Biochemist: The target is the tRNA threonylcarbamoyladenosine biosynthesis protein TsaE, from the Bacteroidota/Chlorobiota group.

Its sequence is: MDTLRTHSETETIQAGRQFALQLKPGDIVACYGELGSGKTRFIKGICEALGVREHVASPTFTIMNVYSAGSTPVYHFDLYRIASYSELDELGFEEYALDDGICLIEWAEKADEVLPRERYEVRFQLGASEQERELSISRLYGVAA

The starting minibinder is: SPIVAVVEADVGSPEFKRSFARALVDAMKEDGHPSVVIVVDSAGREITDPEKIRKLREFAKRVFGIDDVRFR

In silico complex, binder last:
Amino acid sequence: MDTLRTHSETETIQAGRQFALQLKPGDIVACYGELGSGKTRFIKGICEALGVREHVASPTFTIMNVYSAGSTPVYHFDLYRIASYSELDELGFEEYALDDGICLIEWAEKADEVLPRERYEVRFQLGASEQERELSISRLYGVAA
Amino acid sequence: SPIVAVVEADVGSPEFKRSFARALVDAMKEDGHPSVVIVVDSAGREITDPEKIRKLREFAKRVFGIDDVRFR
């Protein structure tokens, strides 16, 4: 588990750019944290480093965006408005989480029971000052049994 | 130009909504935020139930932000 501190939105975007260097097709990035904690800014940085040309913003009014990173699809979910697991099932969420694309998930706690074990987790906390954020980055591995 | 989405499930089946969502995702892979999507059943059956059409349009707008979905 790696811990990073950022002191601005720009630094949080840059942290996303740096993090993206290790991502491969099929990877899942599950983001956890309060409103305004930096999840969307981090994801914007990831998408920029992957070469996504589409506008990346908080999908406050949508649940899922699809971007292109060359030949690799990027599935950007914001699960804030998800009311139940049956709604995730209706959109086929698990299918995309198992796809060969890259899956970036805000409010990932809404999908905890259906997320593949093998994933990155990024937890966002507000820091000591107004602009400071603390990011805790972990890699979870698949079930050995 | 409009993107044609082919739904692989029968319109009356319980899996149709998920297959509809998949067809929209495939359309978005071609055009990241399509303004118009034309949906056809894979067997060419018309989707004619006005209440189902309304619910599918609401779903497309709520989930994907697609404003203009037309059914054939």
């Amino acid at each position: 588990m790696d811990t990073l501190r950022t002191h601005s939105e720009t630094e949080t975007i840059q942290a996303g750019r740096q993090f993206a260097l290790q991502l491969k097709p099929g990877d899942i990035v599950a983001c956890y944290g309060e409103l305004g904690s930096g999840k969307t800014r981090f994801i914007k940085g990831i998408c920029e480093a992957l070469g996504v040309r589409e506008h990346v913003a908080s999908p406050t009014f949508t649940i899922m965006n699809v971007y292109s990173a060359g030949s690799t699809p990027v599935y950007h979910f914001d699960l804030y408005r998800i009311a139940s697991y049956s709604e995730l099932d209706e959109l086929g969420f698990e299918e995309y989480a198992l796809d060969d694309g890259i899956c970036l998930i805000e409010w990932a706690e809404k999908a905890d029971e259906v997320l593949p074990r093998e994933r990155y987790e990024v937890r966002f906390q507000l820091g000591a000052s107004e602009q400071e954020r603390e990011l805790s980055i972990s890699r979870l591995y698949g079930v050995a049994a | 130009s409009p993107i044609v989405a082919v739904v692989e499930a029968d319109v009356g089946s319980p899996e149709f909504k998920r297959s509809f969502a998949r067809a929209l995702v495939d359309a978005m892979k071609e055009d990241g935020h399509p303004s118009v999507v034309i949906v056809v059943d894979s067997a060419g059956r018309e989707i004619t139930d006005p209440e189902k059409i309304r619910k599918l349009r609401e779903f497309a707008k709520r989930v994907f932000g697609i404003d203009d979905v037309r059914f054939r």

Structural biologist: All structures and outcomes here are computed predictions, so real binding may differ.

Biochemist: What is the expected binding outcome of the first step, R to N at binder position 18?

Structural biologist: R18, in the binder's first helix, forms a salt bridge with target D89 and lies against target E90 and G92. Binding is probably greatly diminished, so the starting design remains our reference, the best so far. The variant has no reliable placement on the target. Asparagine likely lacks the reach and positive charge that suit this acidic patch.

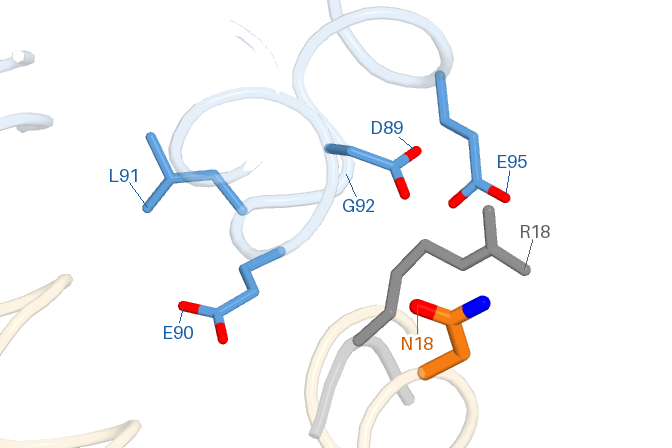
R to N at binder position 18, with the old side chain gray, the new one orange, and target D89, E90, L91, G92 and E95 blue. In every panel, a dashed line is a polar contact in that particular model; some don't hold up in repeat predictions, and the text doesn't count them.

Biochemist: Will V to F at position 25, with R to F at position 62, let the binder engage the target more strongly?

Structural biologist: V25, in the first helix, nestles against target M64 and Y96, while R62, in the second, pairs with target E87. No, predicted binding is much weaker, and the binder's position becomes uncertain. A ring may crowd the space valine fills, and the salt bridge is forfeited, but I cannot separate these effects.

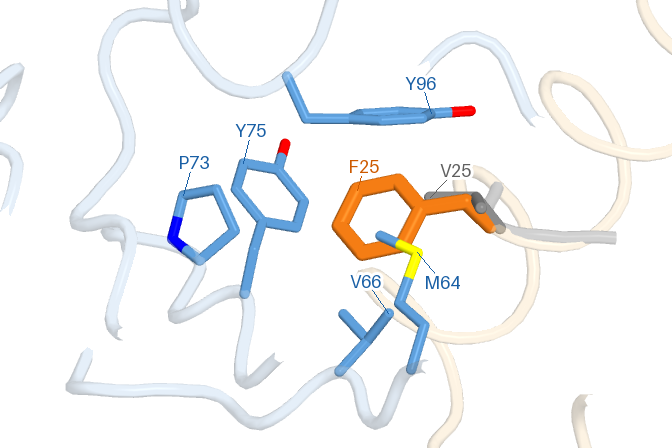
V to F at position 25, overlaid on the reference pose, with target M64, V66 and Y96.

Biochemist: Does K to E at position 29 favour binding or disfavour it?

Structural biologist: K29, in the first helix, touches target P73 and Y75 and hydrogen bonds to the latter. The substitution is predicted to disfavour binding strongly, leaving no trustworthy complex. Glutamate is shorter, and its negative charge probably suits this acidic face poorly.

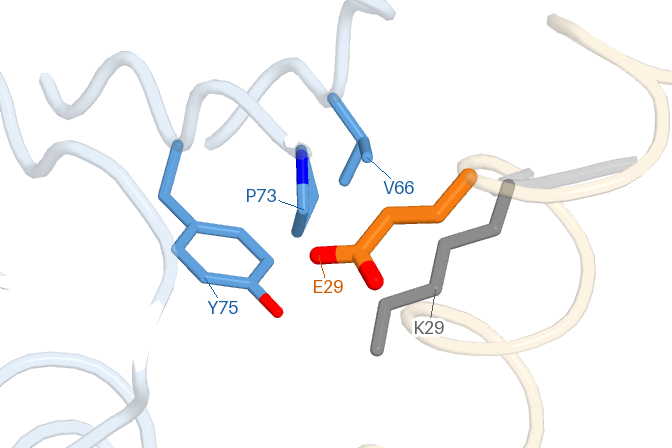
K to E at position 29, overlaid on the reference pose, with target V66, P73 and Y75.

Biochemist: Explain whether R to Y at position 22, with F to E at position 59, gains or loses affinity against the reference.

Structural biologist: R22, in the first helix, makes a salt bridge to target E95 and rests on target Y96. F59, in the second, covers target L91. The variant loses predicted affinity, and its contacts are uncertain. Both substitutions make the binder more negative, and one puts a charge opposite a leucine; either feature could hurt.

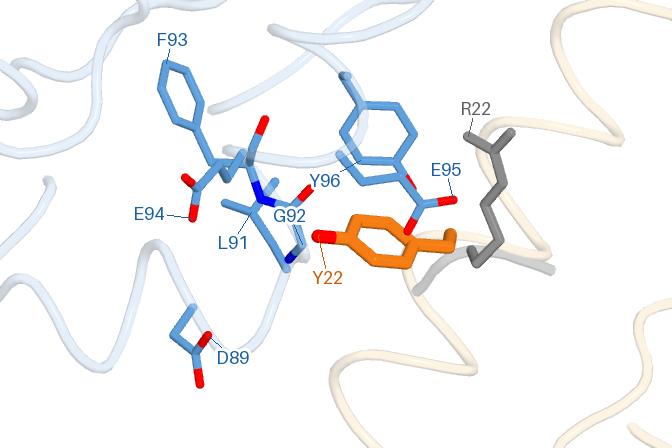
R to Y at position 22, superimposed on the reference, with target E94, E95 and Y96.

Biochemist: What should we expect from R to H at position 22 alone?

Structural biologist: Here only the arginine contacting target E95 and Y96 changes. Binding is probably diminished. No dependable arrangement emerges, but a shorter, mostly neutral histidine would plausibly complement the acidic surface less well.

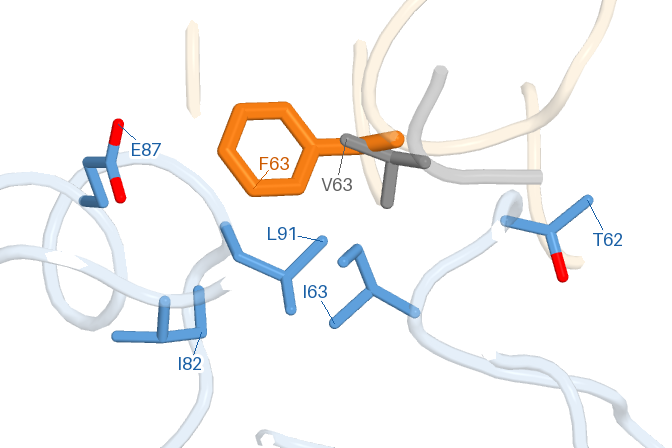
R to H at position 22 is not the edit drawn here, which is V to F at position 63, with target T62, I63 and L91.

Biochemist: Before that substitution comes the step pairing M to V at position 28 with V to F at position 63. Will that pair make the binder engage more strongly?

Structural biologist: M28, in the first helix, lies against target N65 and V66. V63, in the second, touches target I63 and makes backbone hydrogen bonds with target I63 and M64. No, modelled binding is far weaker, with no clear docking position. Phenylalanine might disrupt the backbone pairing, or valine might be too short at 28; neither is tested alone.

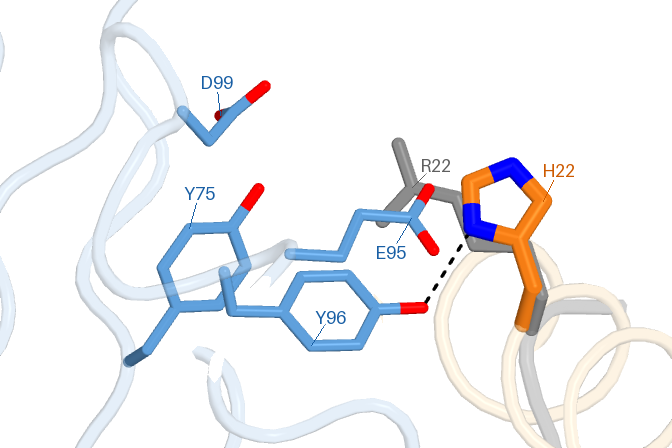
R to H at position 22, with target Y75, E95, Y96 and D99.

Biochemist: Does R to L at position 22, with G to R at position 65, favour binding or disfavour it?

Structural biologist: R22 contacts target E95 and Y96, while G65, in a binder loop, only grazes target T62. The pair strongly disfavours predicted binding, and the new contacts cannot be trusted. Leucine cannot form a salt bridge, and replacing glycine may strain the loop.

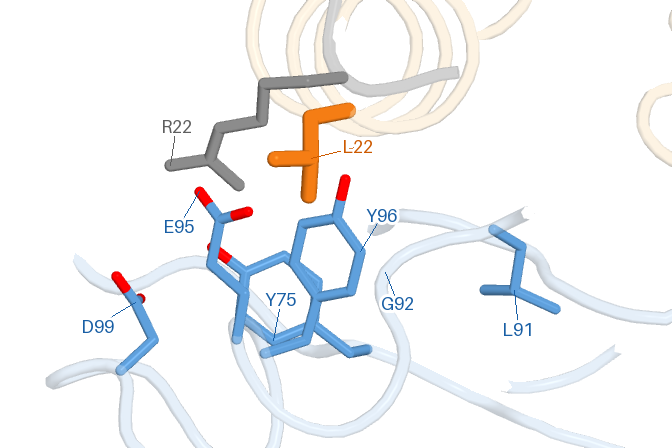
R to L at position 22, overlaid on the reference pose, with target Y75, E95 and Y96.

Biochemist: Is affinity gained or lost with R to V at position 22 and F to H at position 59?

Structural biologist: R22 meets target E95 and Y96, and F59 meets target L91. Much of the predicted affinity is lost, and the binder finds no definite seat. Valine is uncharged and less comfortable in helices, while histidine offers leucine a more polar partner. Both may contribute.

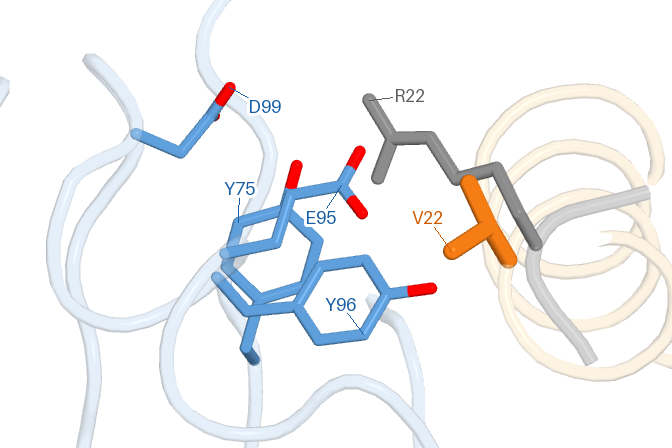
R to V at position 22, superimposed on the reference, with target Y75, E95 and Y96.

Biochemist: What is the expected outcome of R to H at position 62 with F to W at position 64?

Structural biologist: R62 pairs with target E87, and F64, also in the second helix, presses against target M64. Binding is probably greatly diminished. The geometry is unresolved, though histidine may miss the salt bridge and tryptophan may be too bulky.

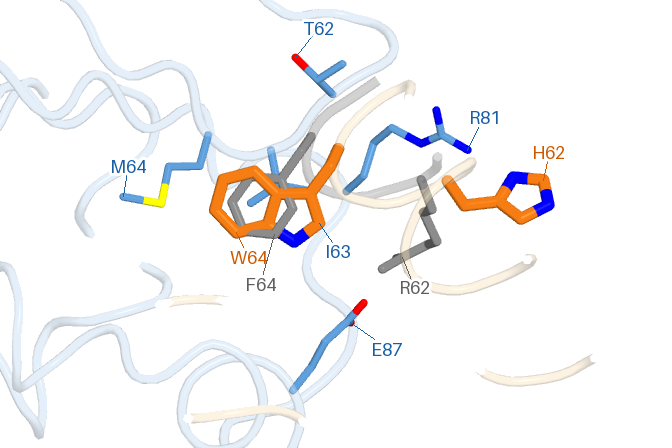
R to H at position 62 and F to W at position 64, overlaid on the reference pose, with target I63, M64, R81 and E87.

Biochemist: Will R to E at position 62 with F to K at position 64 strengthen engagement?

Structural biologist: The same contacts, with target E87 and M64, are at stake. No, binding is expected to be far weaker, without a credible bound arrangement. Glutamate could repel target E87, and lysine would bring charge into a hydrophobic contact.

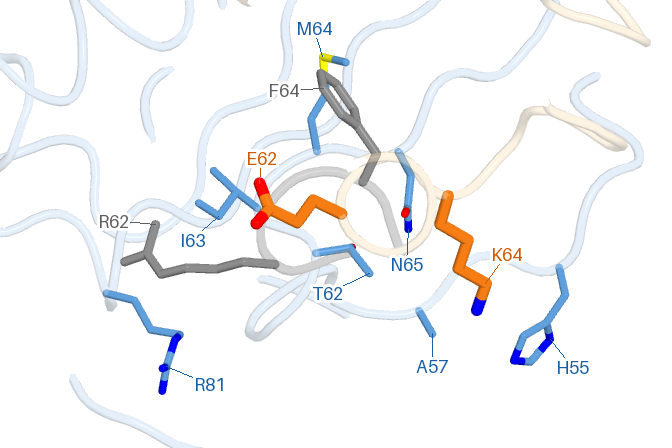
R to E at position 62 and F to K at position 64, with target I63, M64 and R81.

Biochemist: Does F to N at position 59 favour binding or disfavour it?

Structural biologist: F59 lays its ring against target L91. The prediction disfavours asparagine and leaves the binder's placement in doubt. This single substitution suggests that target L91 prefers a sizeable nonpolar partner, consistent with the glutamate and histidine variants.

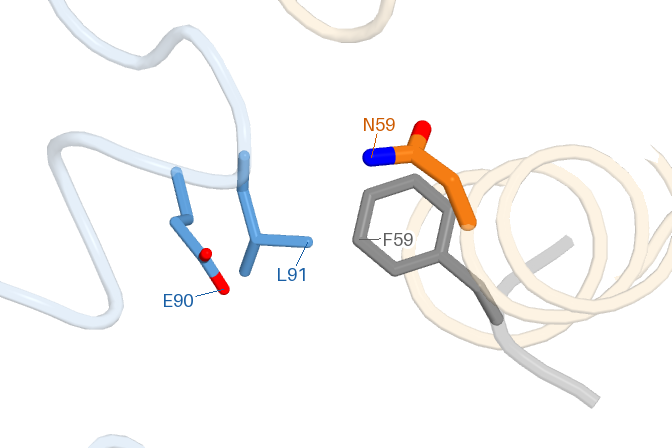
F to N at position 59, with target E90 and L91.

Biochemist: Does H to L at position 33 gain or lose affinity?

Structural biologist: H33 sits in a binder loop with no persistent target contact. Neither; predicted affinity is about the same, so the reference stands. Leucine makes no lasting contact either, which probably explains the tolerance. Binder V25 picks up target V66 without evident benefit.

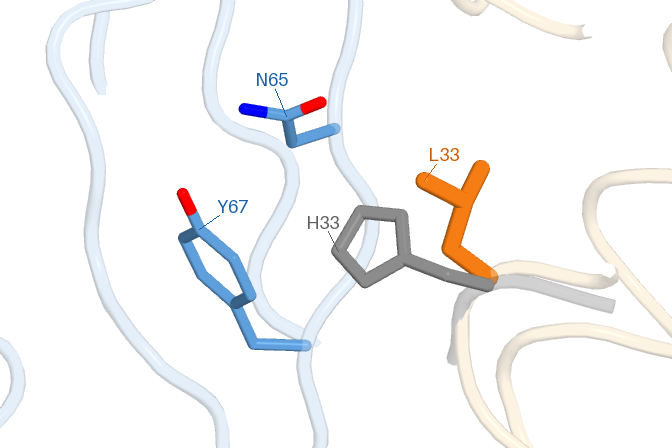
H to L at position 33, with target N65 and Y67.

Biochemist: What outcome is expected from R to T at position 18 with R to V at position 22?

Structural biologist: These arginines form salt bridges with target D89 and E95, respectively. Binding is probably much diminished, and no convincing complex appears. The likely cost is lost charge complementarity, perhaps compounded by putting beta-branched residues in a helix.

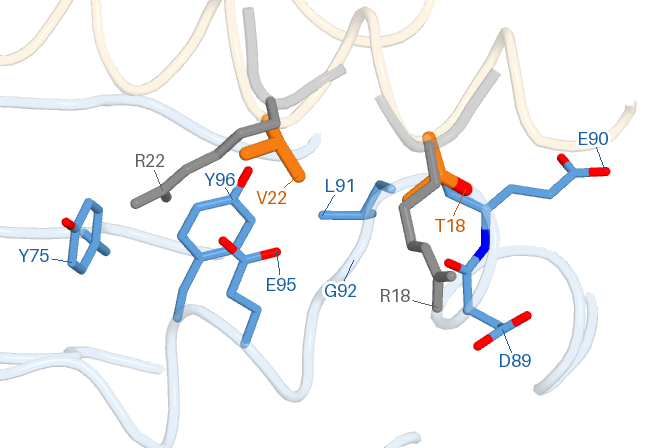
R to T at position 18 and R to V at position 22, superimposed on the reference, with target D89, E90, E95 and Y96.

Biochemist: Will M to I at position 28 let the binder engage more strongly?

Structural biologist: M28 touches target N65 and V66. Yes, much more strongly in the prediction, and this becomes the reference. I28 keeps only the V66 contact. Binder V25 gains target V66 and binder R62 gains target I63, while packing is lost between binder A21 and target L91, and between binder K29 and target Y75.

Compact isoleucine may seat the helix better against the target strand, although the V25 contact also appears with leucine at 33 and brings no gain there. The earlier valine at 28 is smaller and comes with a second substitution, so it need not conflict with this reading.

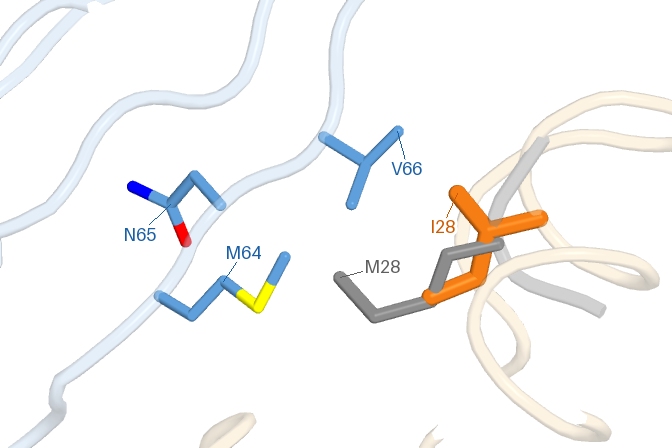
M to I at position 28, with target M64, N65 and V66.

Biochemist: Does E to K at both positions 15 and 30 favour binding or disfavour it?

Structural biologist: Neither E15, in a loop, nor E30, in the first helix, steadily touches the target. The pair favours predicted binding and joins I28 in the new reference. The lysines make no lasting contacts either, so contacts do not explain the gain. A more positive binder may be drawn to the acidic surface, but neither substitution can take individual credit.

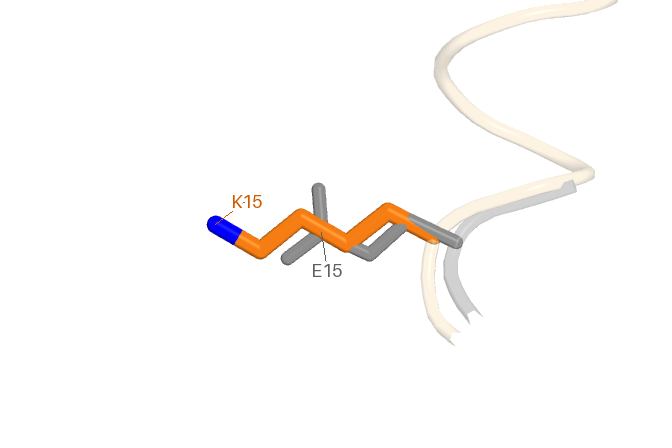
E to K at position 15, with no target residue near enough to draw.

Biochemist: Explain whether R to A at position 22, with V to I at position 25, gains or loses affinity.

Structural biologist: In this reference, R22 rests on target Y96, and V25 touches target M64, V66 and Y96. Predicted affinity falls sharply, so the reference stays. A22 scarcely reaches Y96, while I25 keeps valine's partners. New packing of binder K29 on target Y75 and binder F59 on target E90 does not compensate. Losing arginine's reach and charge would fit the other variants at 22, though crowding by I25 remains possible.

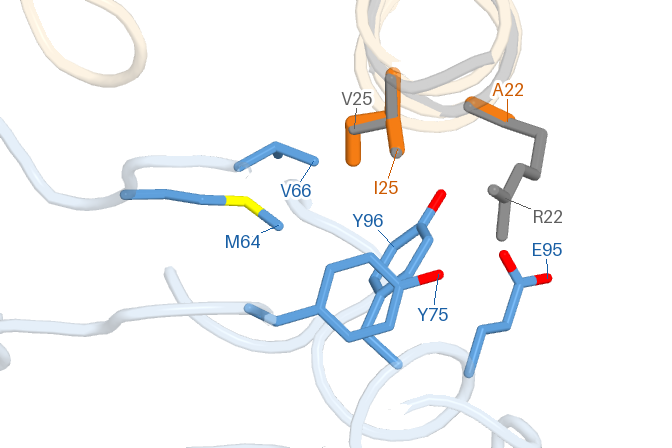
V to I at position 25 and R to A at position 22, with target M64, V66, E95 and Y96.

Biochemist: Which design is best overall?

Structural biologist: The one with M to I at position 28 and E to K at positions 15 and 30. It is predicted to bind far better than the start, with a confidently modelled interface.

Its sequence is: SPIVAVVEADVGSPKFKRSFARALVDAIKKDGHPSVVIVVDSAGREITDPEKIRKLREFAKRVFGIDDVRFR

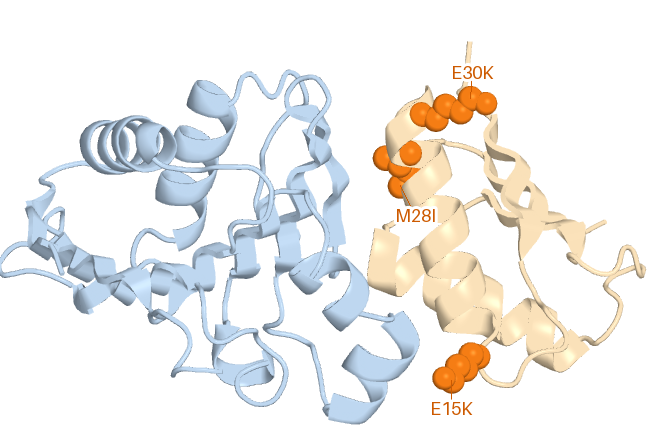
The whole final complex, with the target pale blue, the binder pale orange, and side chains that differ from the start as orange spheres.

Biochemist: What does this target want from a binder?

Structural biologist: The predictions favour long, positive side chains facing its acidic residues. Binder K17 pairs with target E90, R18 with target D89, E94 and E95, and R62 with target E87, despite the target's R81 nearby. Arginine is also preferred at binder position 22, against target Y96.

They also favour closely fitted nonpolar packing: binder V25 and I28 around target V66, binder F59 on target L91, and binder F64 on target M64. Binder K29 rests on target P73, while binder R62 and V63 hydrogen bond to the target backbone around I63.

They argue against removing the interface arginines, placing an acid at 29 or making 59 polar. Extra bulk at 25, 63 or 64 also looks risky, although that evidence comes only from paired substitutions.